Side-chain replacements in a nanobody against a Rhodoferax DUF2384 protein

The starting design is a 113-residue nanobody (VHH) that rests its three CDR loops and part of its framework against helices and loops of a DUF2384 domain-containing protein from Rhodoferax sp. Every structure and binding outcome here is a computational prediction, and none comes from an assay.

Target: MHSSCQQAPDRARDHQFIAMLDAYRSSGGLARAQEILAMFKRCGGPGVSALARWVVSRELICFEWQAQTWLPVFQFNRRDLTPDLRLRPVFAELTQIYDSWEVATWFSLPNPWLAQRAPVDTLRRDHDAVLEAARAERFALSG

Starting nanobody: QVQLVESGGGLVQPGRSLRLSCAASGYDISFYIMAWYRQAPGKQRELVASIAADGDAEYADSVKGRFTISRDNGKNTVYLQMNSLKPEDTAVYYCNVSFGDYWGQGTQVTVSS

Modelled complex:
């Protein structure tokens, strides 16, 4: 748990959420868990218990905002509504130093390791660079 | 206030082509992933094609090589060009924005000899 998430009043967290909405828009946005489950039901997806298992196993990240569970959409394969397993090593690095809110924030912000591009906007073109950026983040904050 | 209006469906013979359109209002589609889904009677909706904001497209295996998704951000419209239509392509086709539970009313495509 990092002090930056705990220093500010609830309004700072609201500002962060609004910034995330904007940053995630082009990669599919943020969805509430209930919206994802509706999509699973309509399209024959993996079911409600699968979503819970993926969050527990850190194959997906989710965070709470205003009594809703939110998930960044980029984590899903659109074709079968399952987690993009290429993200597991990235999550493995980041969850050692960050909670889920901080991981979601990290993906959404300009990153100096990525020429000031957000990691979420880099994933499609250069997944290895995003993994290297996550490793650099973990090393810097662990040491 | 968001509206998605599909059009271009119809009854066609196998092997023919159709072009579906999805006109959006209340959204600027240039920022969003857009998708076409279809639902045959008694079946669940399935992804047909999606197109990312940067133009990258993804297709269901059953339509690869026959269908092309495209977007015209200036007209706020997404298209599905469907070539070499088969009877198993018969379905209602829906336009969808990202993973949101927001859909158009659909357009019927029937492929029958």
């Amino acid at each position: 748990m990092h002090s930056s998430c705990q220093q500010a009043p609830d309004r700072a967290r609201d500002h962060q959420f609004i910034a995330m909405l904007d940053a995630y828009r082009s990669s599919g946005g943020l969805a509430r868990a209930q919206e994802i489950l509706a999509m699973f039901k309509r399209c024959g997806g993996p079911g409600v218990s699968a979503l819970a298992r993926w969050v527990v196993s850190r194959e997906l990240i989710c965070f709470e905002w205003q009594a809703q569970t939110w998930l960044p959409v980029f984590q899903f394969n659109r074709r079968d509504l399952t987690p993009d397993l290429r993200l597991r090593p990235v999550f493995a690095e980041l969850t050692q130093i960050y909670d889920s809110w901080e991981v979601a924030t990290w993906f959404s912000l300009p990153n100096p390791w990525l020429a000031q591009r957000a990691p979420v906007d880099t994933l499609r073109r250069d997944h290895d660079a995003v993994l290297e950026a996550a490793r650099a983040e973990r090393f810097a904050l662990s040491g | 206030q968001v509206q998605l209006v599909e059009s271009g469906g119809g009854l066609v013979q196998p092997g023919r082509s159709l072009r579906l359109s999805c006109a959006a209002s209340g959204y600027d589609i240039s920022f969003y992933i857009m998708a076409w889904y279809r639902q045959a009677p008694g079946k669940q909706r399935e992804l047909v094609a999606s197109i990312a904001a940067d133009g990258d497209a993804e297709y269901a295996d059953s339509v690869k090589g026959r269908f092309t998704i495209s977007r015209d951000n200036g007209k706020n419209t997404v298209y599905l060009q469907m070539n070499s239509l088969k009877p198993e392509d018969t379905a209602v086709y829906y336009c969808n924005v990202s993973f949101g539970d927001y859909w158009g009313q659909g357009t019927q495509v029937t492929v029958s000899s």

Numbering runs sequentially along each chain and follows no antibody scheme. In CDR1, F31 and Y32 lie against target R25, while I33 meets target S27, G28 and R78. In CDR3, F99 sits among target V73, F76, R78 and L81. Framework residues Y37 and W103 cover target M39. The site is rich in arginine, and binder D56, D61 and D101 form salt bridges with target R124, R79 and R42, respectively.

Each variant is built on and compared with the parent, the best design so far. Replacements are always in the binder.

1. Problem: Y32 lies against target R25, and E58 grazes target R78 and R79. What does Y32K+E58D do? Solution: The variant is predicted to bind worse and is set aside. It has no reliable pose from which to read contacts. Lysine may be repelled by target R25, or the shorter acid may fall short of the other arginines, but the effects cannot be separated.

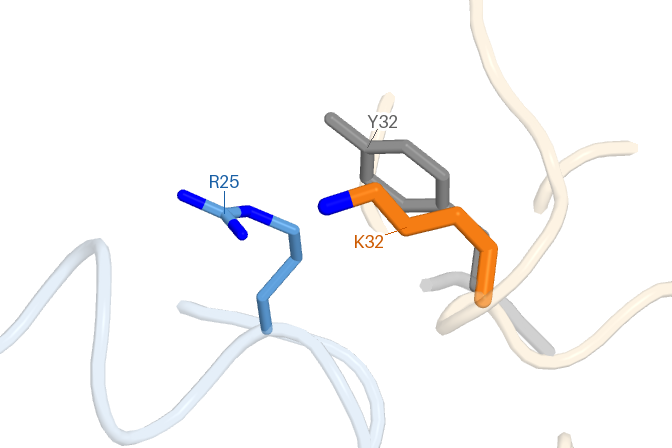
Y32K near target R25, overlaid on the parent's pose, with the old side chain gray, the new one orange and target residues blue. In every panel, a dashed line is a polar contact in that particular model; only those that persist from model to model count as bonds in the text.

2. Problem: The F99 ring nestles among target V73, F76, R78 and L81. How does F99D fare? Solution: The modelled interaction gets much weaker, so F99 stays. No dependable pose emerges. Even with an arginine nearby, this patch is mostly hydrophobic, and burying a small charged group there is probably costly.

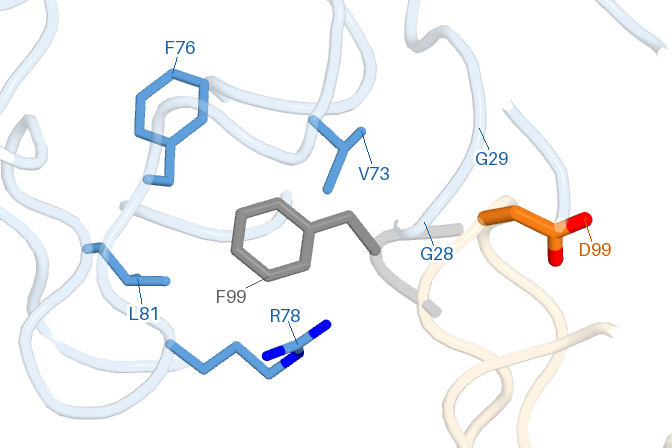
F99D overlaid on the parent's pose, with target V73, F76, R78 and L81.

3. Problem: F31 contacts target R25 and shares a backbone hydrogen bond with target S26, while S98 in CDR3 touches target G28. What follows from F31Y+S98L? Solution: This is a far poorer predicted binder, and the parent stands. Its placement on the target is uncertain. Branched leucine might crowd the interface, though this pair alone cannot assign the blame.

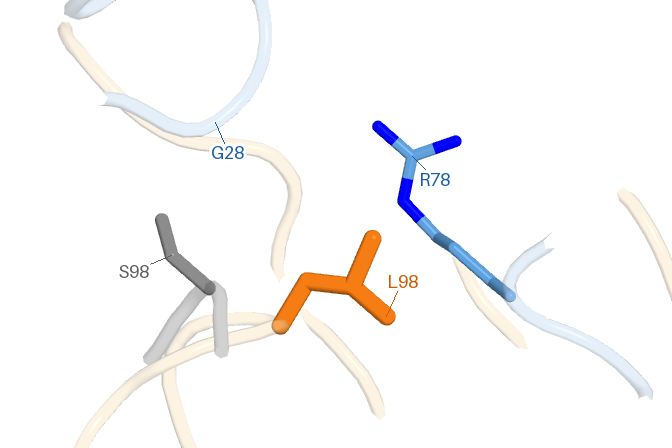
S98L overlaid on the parent's pose, beside target G28 and R78.

4. Problem: F99Y adds a hydroxyl to the ring that meets target V73, F76, R78 and L81. What is the effect? Solution: Predicted binding is far worse, and phenylalanine is retained. The variant cannot be placed with confidence. The patch may lack either the room or a hydrogen-bond partner for a polar tip.

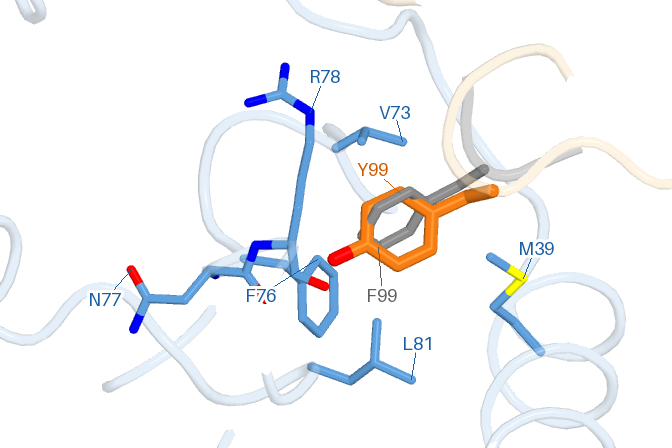
F99Y overlaid on the parent's pose, among target M39, V73, F76, R78 and L81.

5. Problem: F31 contacts target R25 and S26, and S98 touches target G28. What does F31Y+S98M do? Solution: The modelled interaction gets stronger, and this variant becomes the parent. Y31 keeps the old contacts, while M98 reaches target V73 and R78. Binder D56 gains a salt bridge and a backbone hydrogen bond to that arginine, as L47 and F99 lose their packing against it. Binder Q44 also bonds to the backbone of target K41. Variant 3 differs only at position 98, so methionine is favored over leucine, perhaps because its flexible, unbranched chain fits a narrow space.

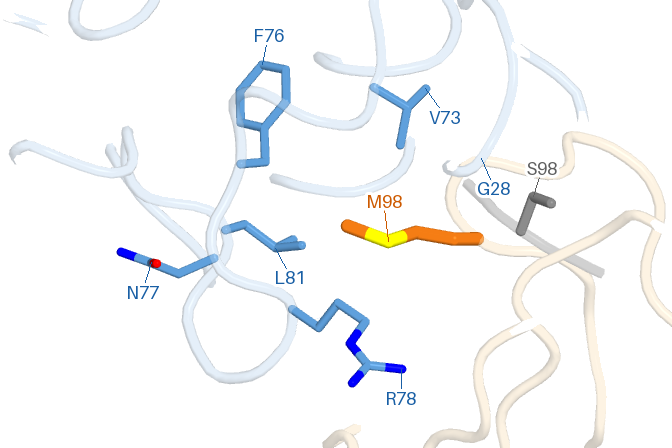
S98M with target G28, V73, F76 and R78.

6. Problem: Y32 leans on target R25, and Y59 in CDR2 only brushes target R79. How does Y32E+Y59W fare? Solution: It is predicted to bind far worse, and neither replacement is kept. E32 holds no steady contact, and W59 remains peripheral. Binder Q44 and R45 lose hydrogen bonds to the target backbone, although S50 gains one to target R78. Losing the ring at position 32 may be responsible; an acid near an arginine does not guarantee a salt bridge.

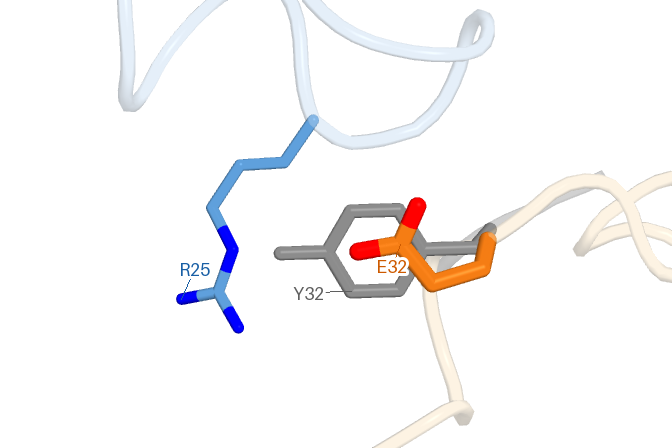
Y32E beside target R25.

7. Problem: G100 in CDR3 makes glancing contact with target M39. What comes of G100S? Solution: The variant is a better predicted binder and takes over as parent. S100 only skims target E35 and M39, but neighboring D101 gains packing on target A38 and a salt bridge to target R42. Binder M98 and F99 give up some hydrophobic contacts. The benefit is probably indirect, with serine restricting the loop to a shape that positions D101 well.

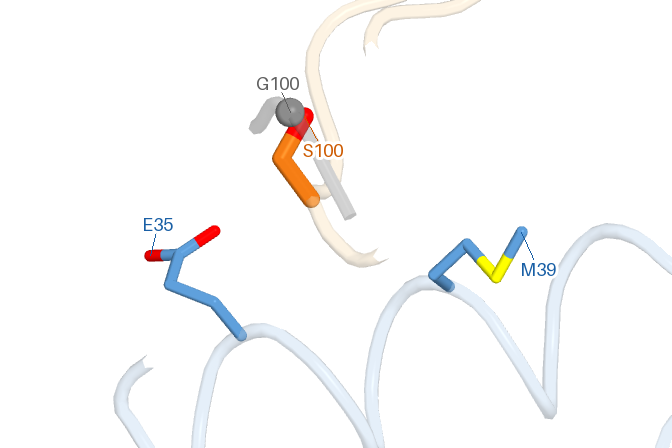
G100S near target E35 and M39.

8. Problem: S50 in CDR2 lies just within reach of target R78. What happens with S50Y? Solution: The modelled interaction weakens sharply, so serine remains. There is no trustworthy pose to inspect, but a large ring plausibly intrudes on the space that the arginine occupies.

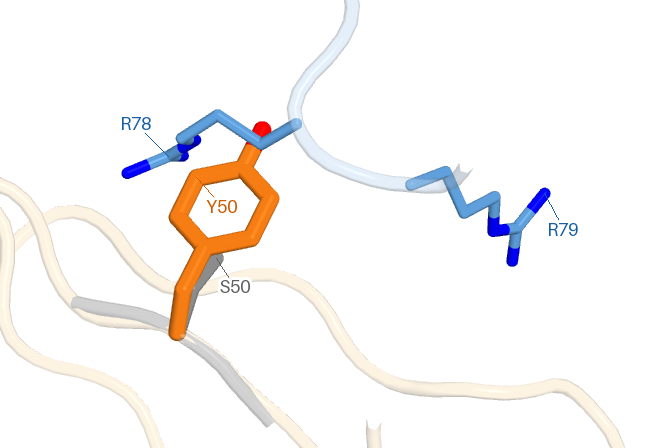
S50Y overlaid on the parent's pose, with target R78 and R79.

9. Problem: Y31 rests against target R25. How does Y31P compare? Solution: Predicted binding is about the same, and the parent keeps Y31. Proline still contacts target R25, which gains a salt bridge from binder D28. An aromatic ring appears to be optional here.

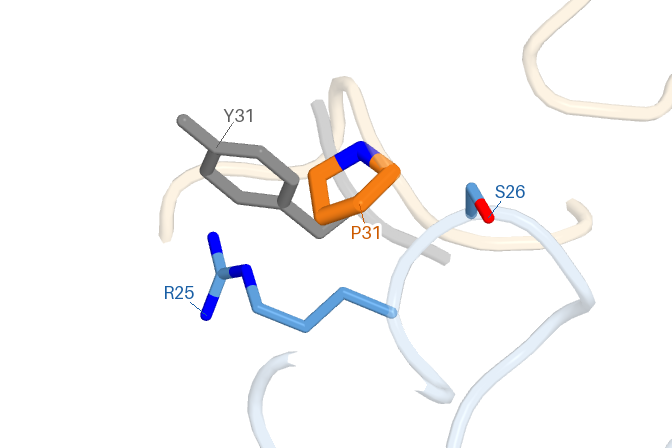
Y31P beside target R25 and S26.

10. Problem: F99 now contacts target V73, F76 and L81. What does F99A do? Solution: The result is a much poorer predicted binder, and it is dropped. Of those three partners, alanine reaches only V73. A methyl group probably leaves too much of the hydrophobic patch unfilled.

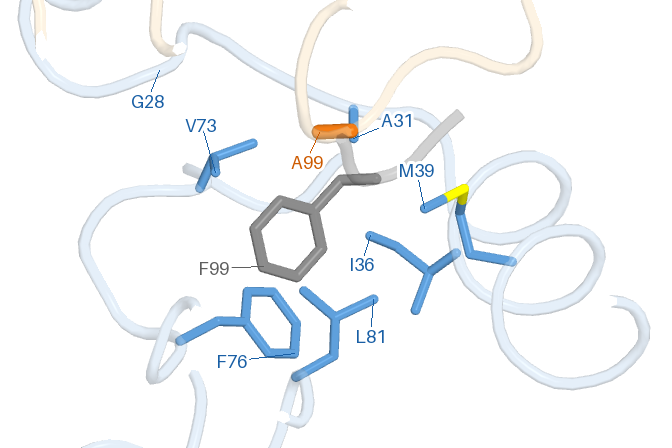
F99A among target M39, V73, F76 and L81.

11. Problem: A53 in CDR2 now only grazes target R25 and S26. What is the effect of A53V? Solution: The variant is predicted to bind better and becomes the parent. V53 settles against target S26, with no contact changes elsewhere. Its two extra methyl groups likely close a small gap.

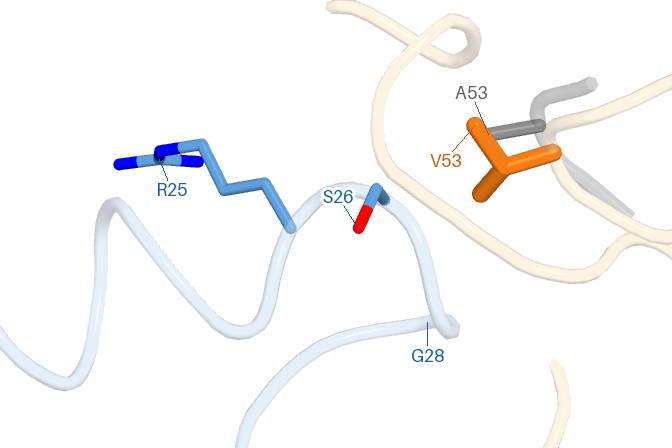
A53V with target R25, S26 and G28.

12. Problem: I33 lies against target G28 and R78. D101 pairs with target R42, touches target A38 and bonds through its backbone to target E35. How does I33W+D101T fare? Solution: Predicted binding becomes far worse, leaving the parent in place. No reliable pose is found. Tryptophan may be too bulky, and threonine cannot form the salt bridge; either or both could matter.

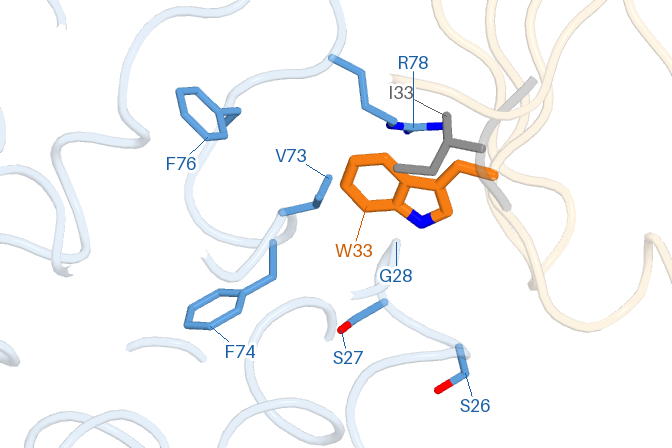
I33W near target S27, G28, V73 and R78.

13. Problem: I51 in CDR2 has only marginal contact with target R78. What follows from I51L? Solution: The modelled interaction is essentially unchanged, and I51 stays. Leucine is just as marginal, suggesting that the target hardly senses the difference between these isomers.

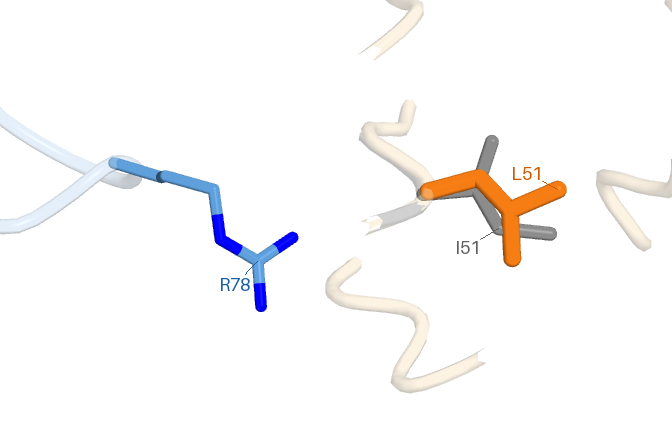
I51L near target R78.

14. Problem: I33 contacts target G28 and R78, and S50 now hydrogen-bonds to the same arginine. What does I33G+S50G do? Solution: The variant is a far poorer predicted binder and is discarded. Its pose is unresolved. Removing both side chains probably strips support from target R78, and two glycines may also loosen the nanobody's backbone.

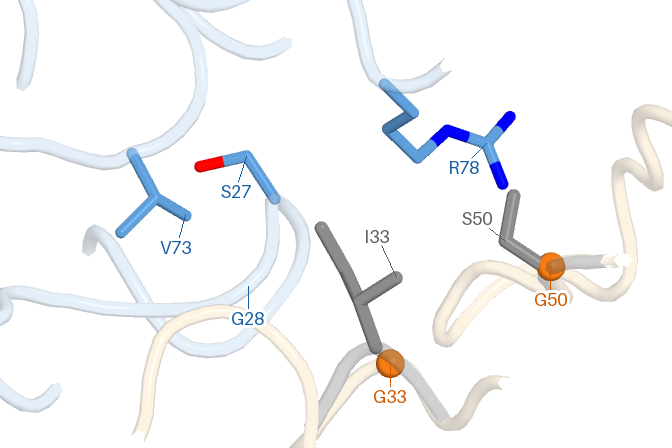
I33G+S50G overlaid on the parent's pose, with target S27, G28, V73 and R78.

15. Problem: D56 forms salt bridges with target R78 and R124, while D101 engages target E35, A38 and R42. What comes of D56E+D101H? Solution: The modelled interaction gets far weaker, so both aspartates remain. E56 scarcely contacts either arginine, and H101 lies against target E35 without the old salt bridge. Binder F99 also loses target F40. Lost charge pairing is the likely cause, though neither replacement is tested alone. At position 56, the same charge on a longer chain does not preserve the bridges in this variant.

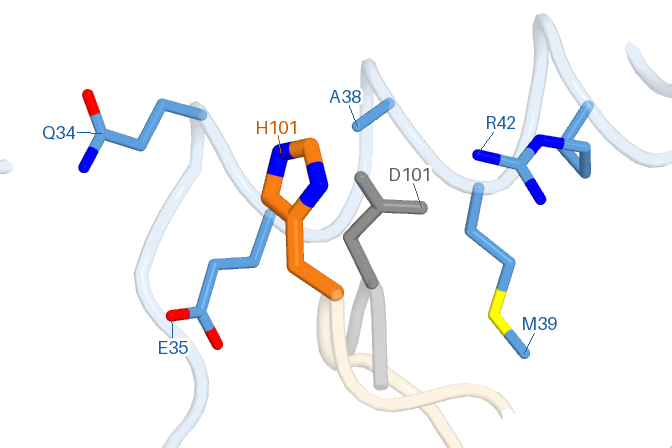
D101H with target E35, A38, M39 and R42.

16. Problem: Y32 now only brushes target G28, and S100 skims target E35 and M39. How does Y32H+S100K compare? Solution: It is predicted to bind about as well as the parent and is not carried forward. H32 stays peripheral. K100 forms a salt bridge with target E35, contacts target A31 and bonds to the backbone of target L30, while F99 loses target F40. The added contacts bring no clear gain, perhaps because of that loss or the cost of immobilizing lysine.

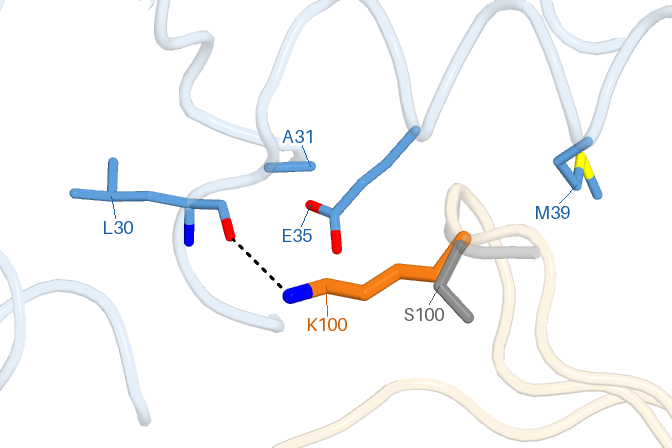
S100K with target L30, A31, E35 and M39.

17. Problem: Y31 still leans on target R25. What happens with Y31N? Solution: Predicted binding holds roughly level, and Y31 is retained. Asparagine keeps the contact and adds a hydrogen bond to that arginine. Together with the proline result, this suggests a tolerant position where several side chains serve equally.

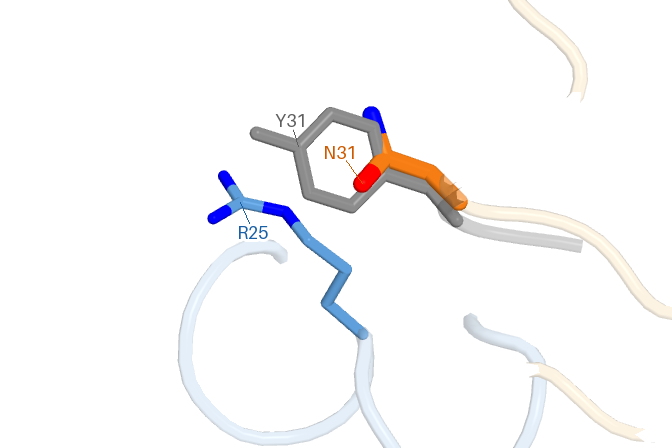
Y31N beside target R25.

The best design overall is variant 11, which carries F31Y+A53V+S98M+G100S and is predicted to bind far better than the start, with a confidently modelled interface.

Final nanobody: QVQLVESGGGLVQPGRSLRLSCAASGYDISYYIMAWYRQAPGKQRELVASIAVDGDAEYADSVKGRFTISRDNGKNTVYLQMNSLKPEDTAVYYCNVMFSDYWGQGTQVTVSS

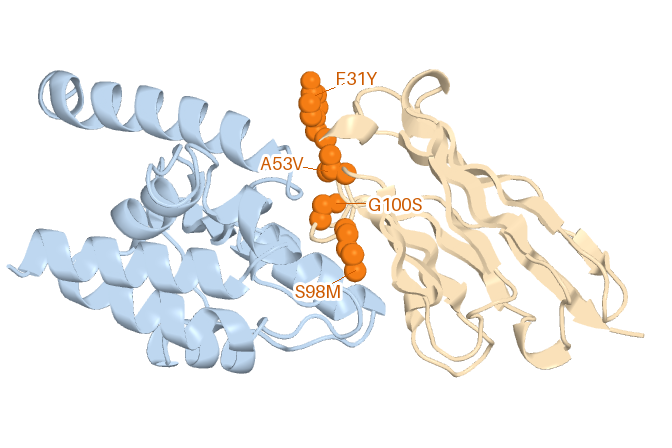
The whole final complex, with the target pale blue, the binder pale orange and the side chains that differ from the start as orange spheres.

For this target, the predictions favor a closely fitted hydrophobic center with acidic residues around it. Binder F99 fills the patch formed by target F40, V73, F76 and L81, where aspartate, tyrosine and alanine are all strongly disfavored. Beside it, methionine is preferred to leucine at position 98 and ends up against target M39 and R78. Framework Y37, R45 and W103 cover the target helix bearing M39, R42 and C43.

The favored design meets the target's arginines with well-placed acids: binder D54 and D56 pair with target R124, D56 and E58 with target R78, D61 with target R79, and D101 with target R42. Binder I33 and the small, polar S50 also support target R78. Modest additions improve predicted binding, namely valine at position 53 and serine at 100, while position 31 accepts varied side chains and 51 tolerates leucine.

The predictions argue against a bulky ring at binder position 50. Less certainly, since the evidence comes from paired replacements, they also argue against lysine or glutamate at 32, tryptophan or glycine at 33, and giving up the aspartates at 56 and 101.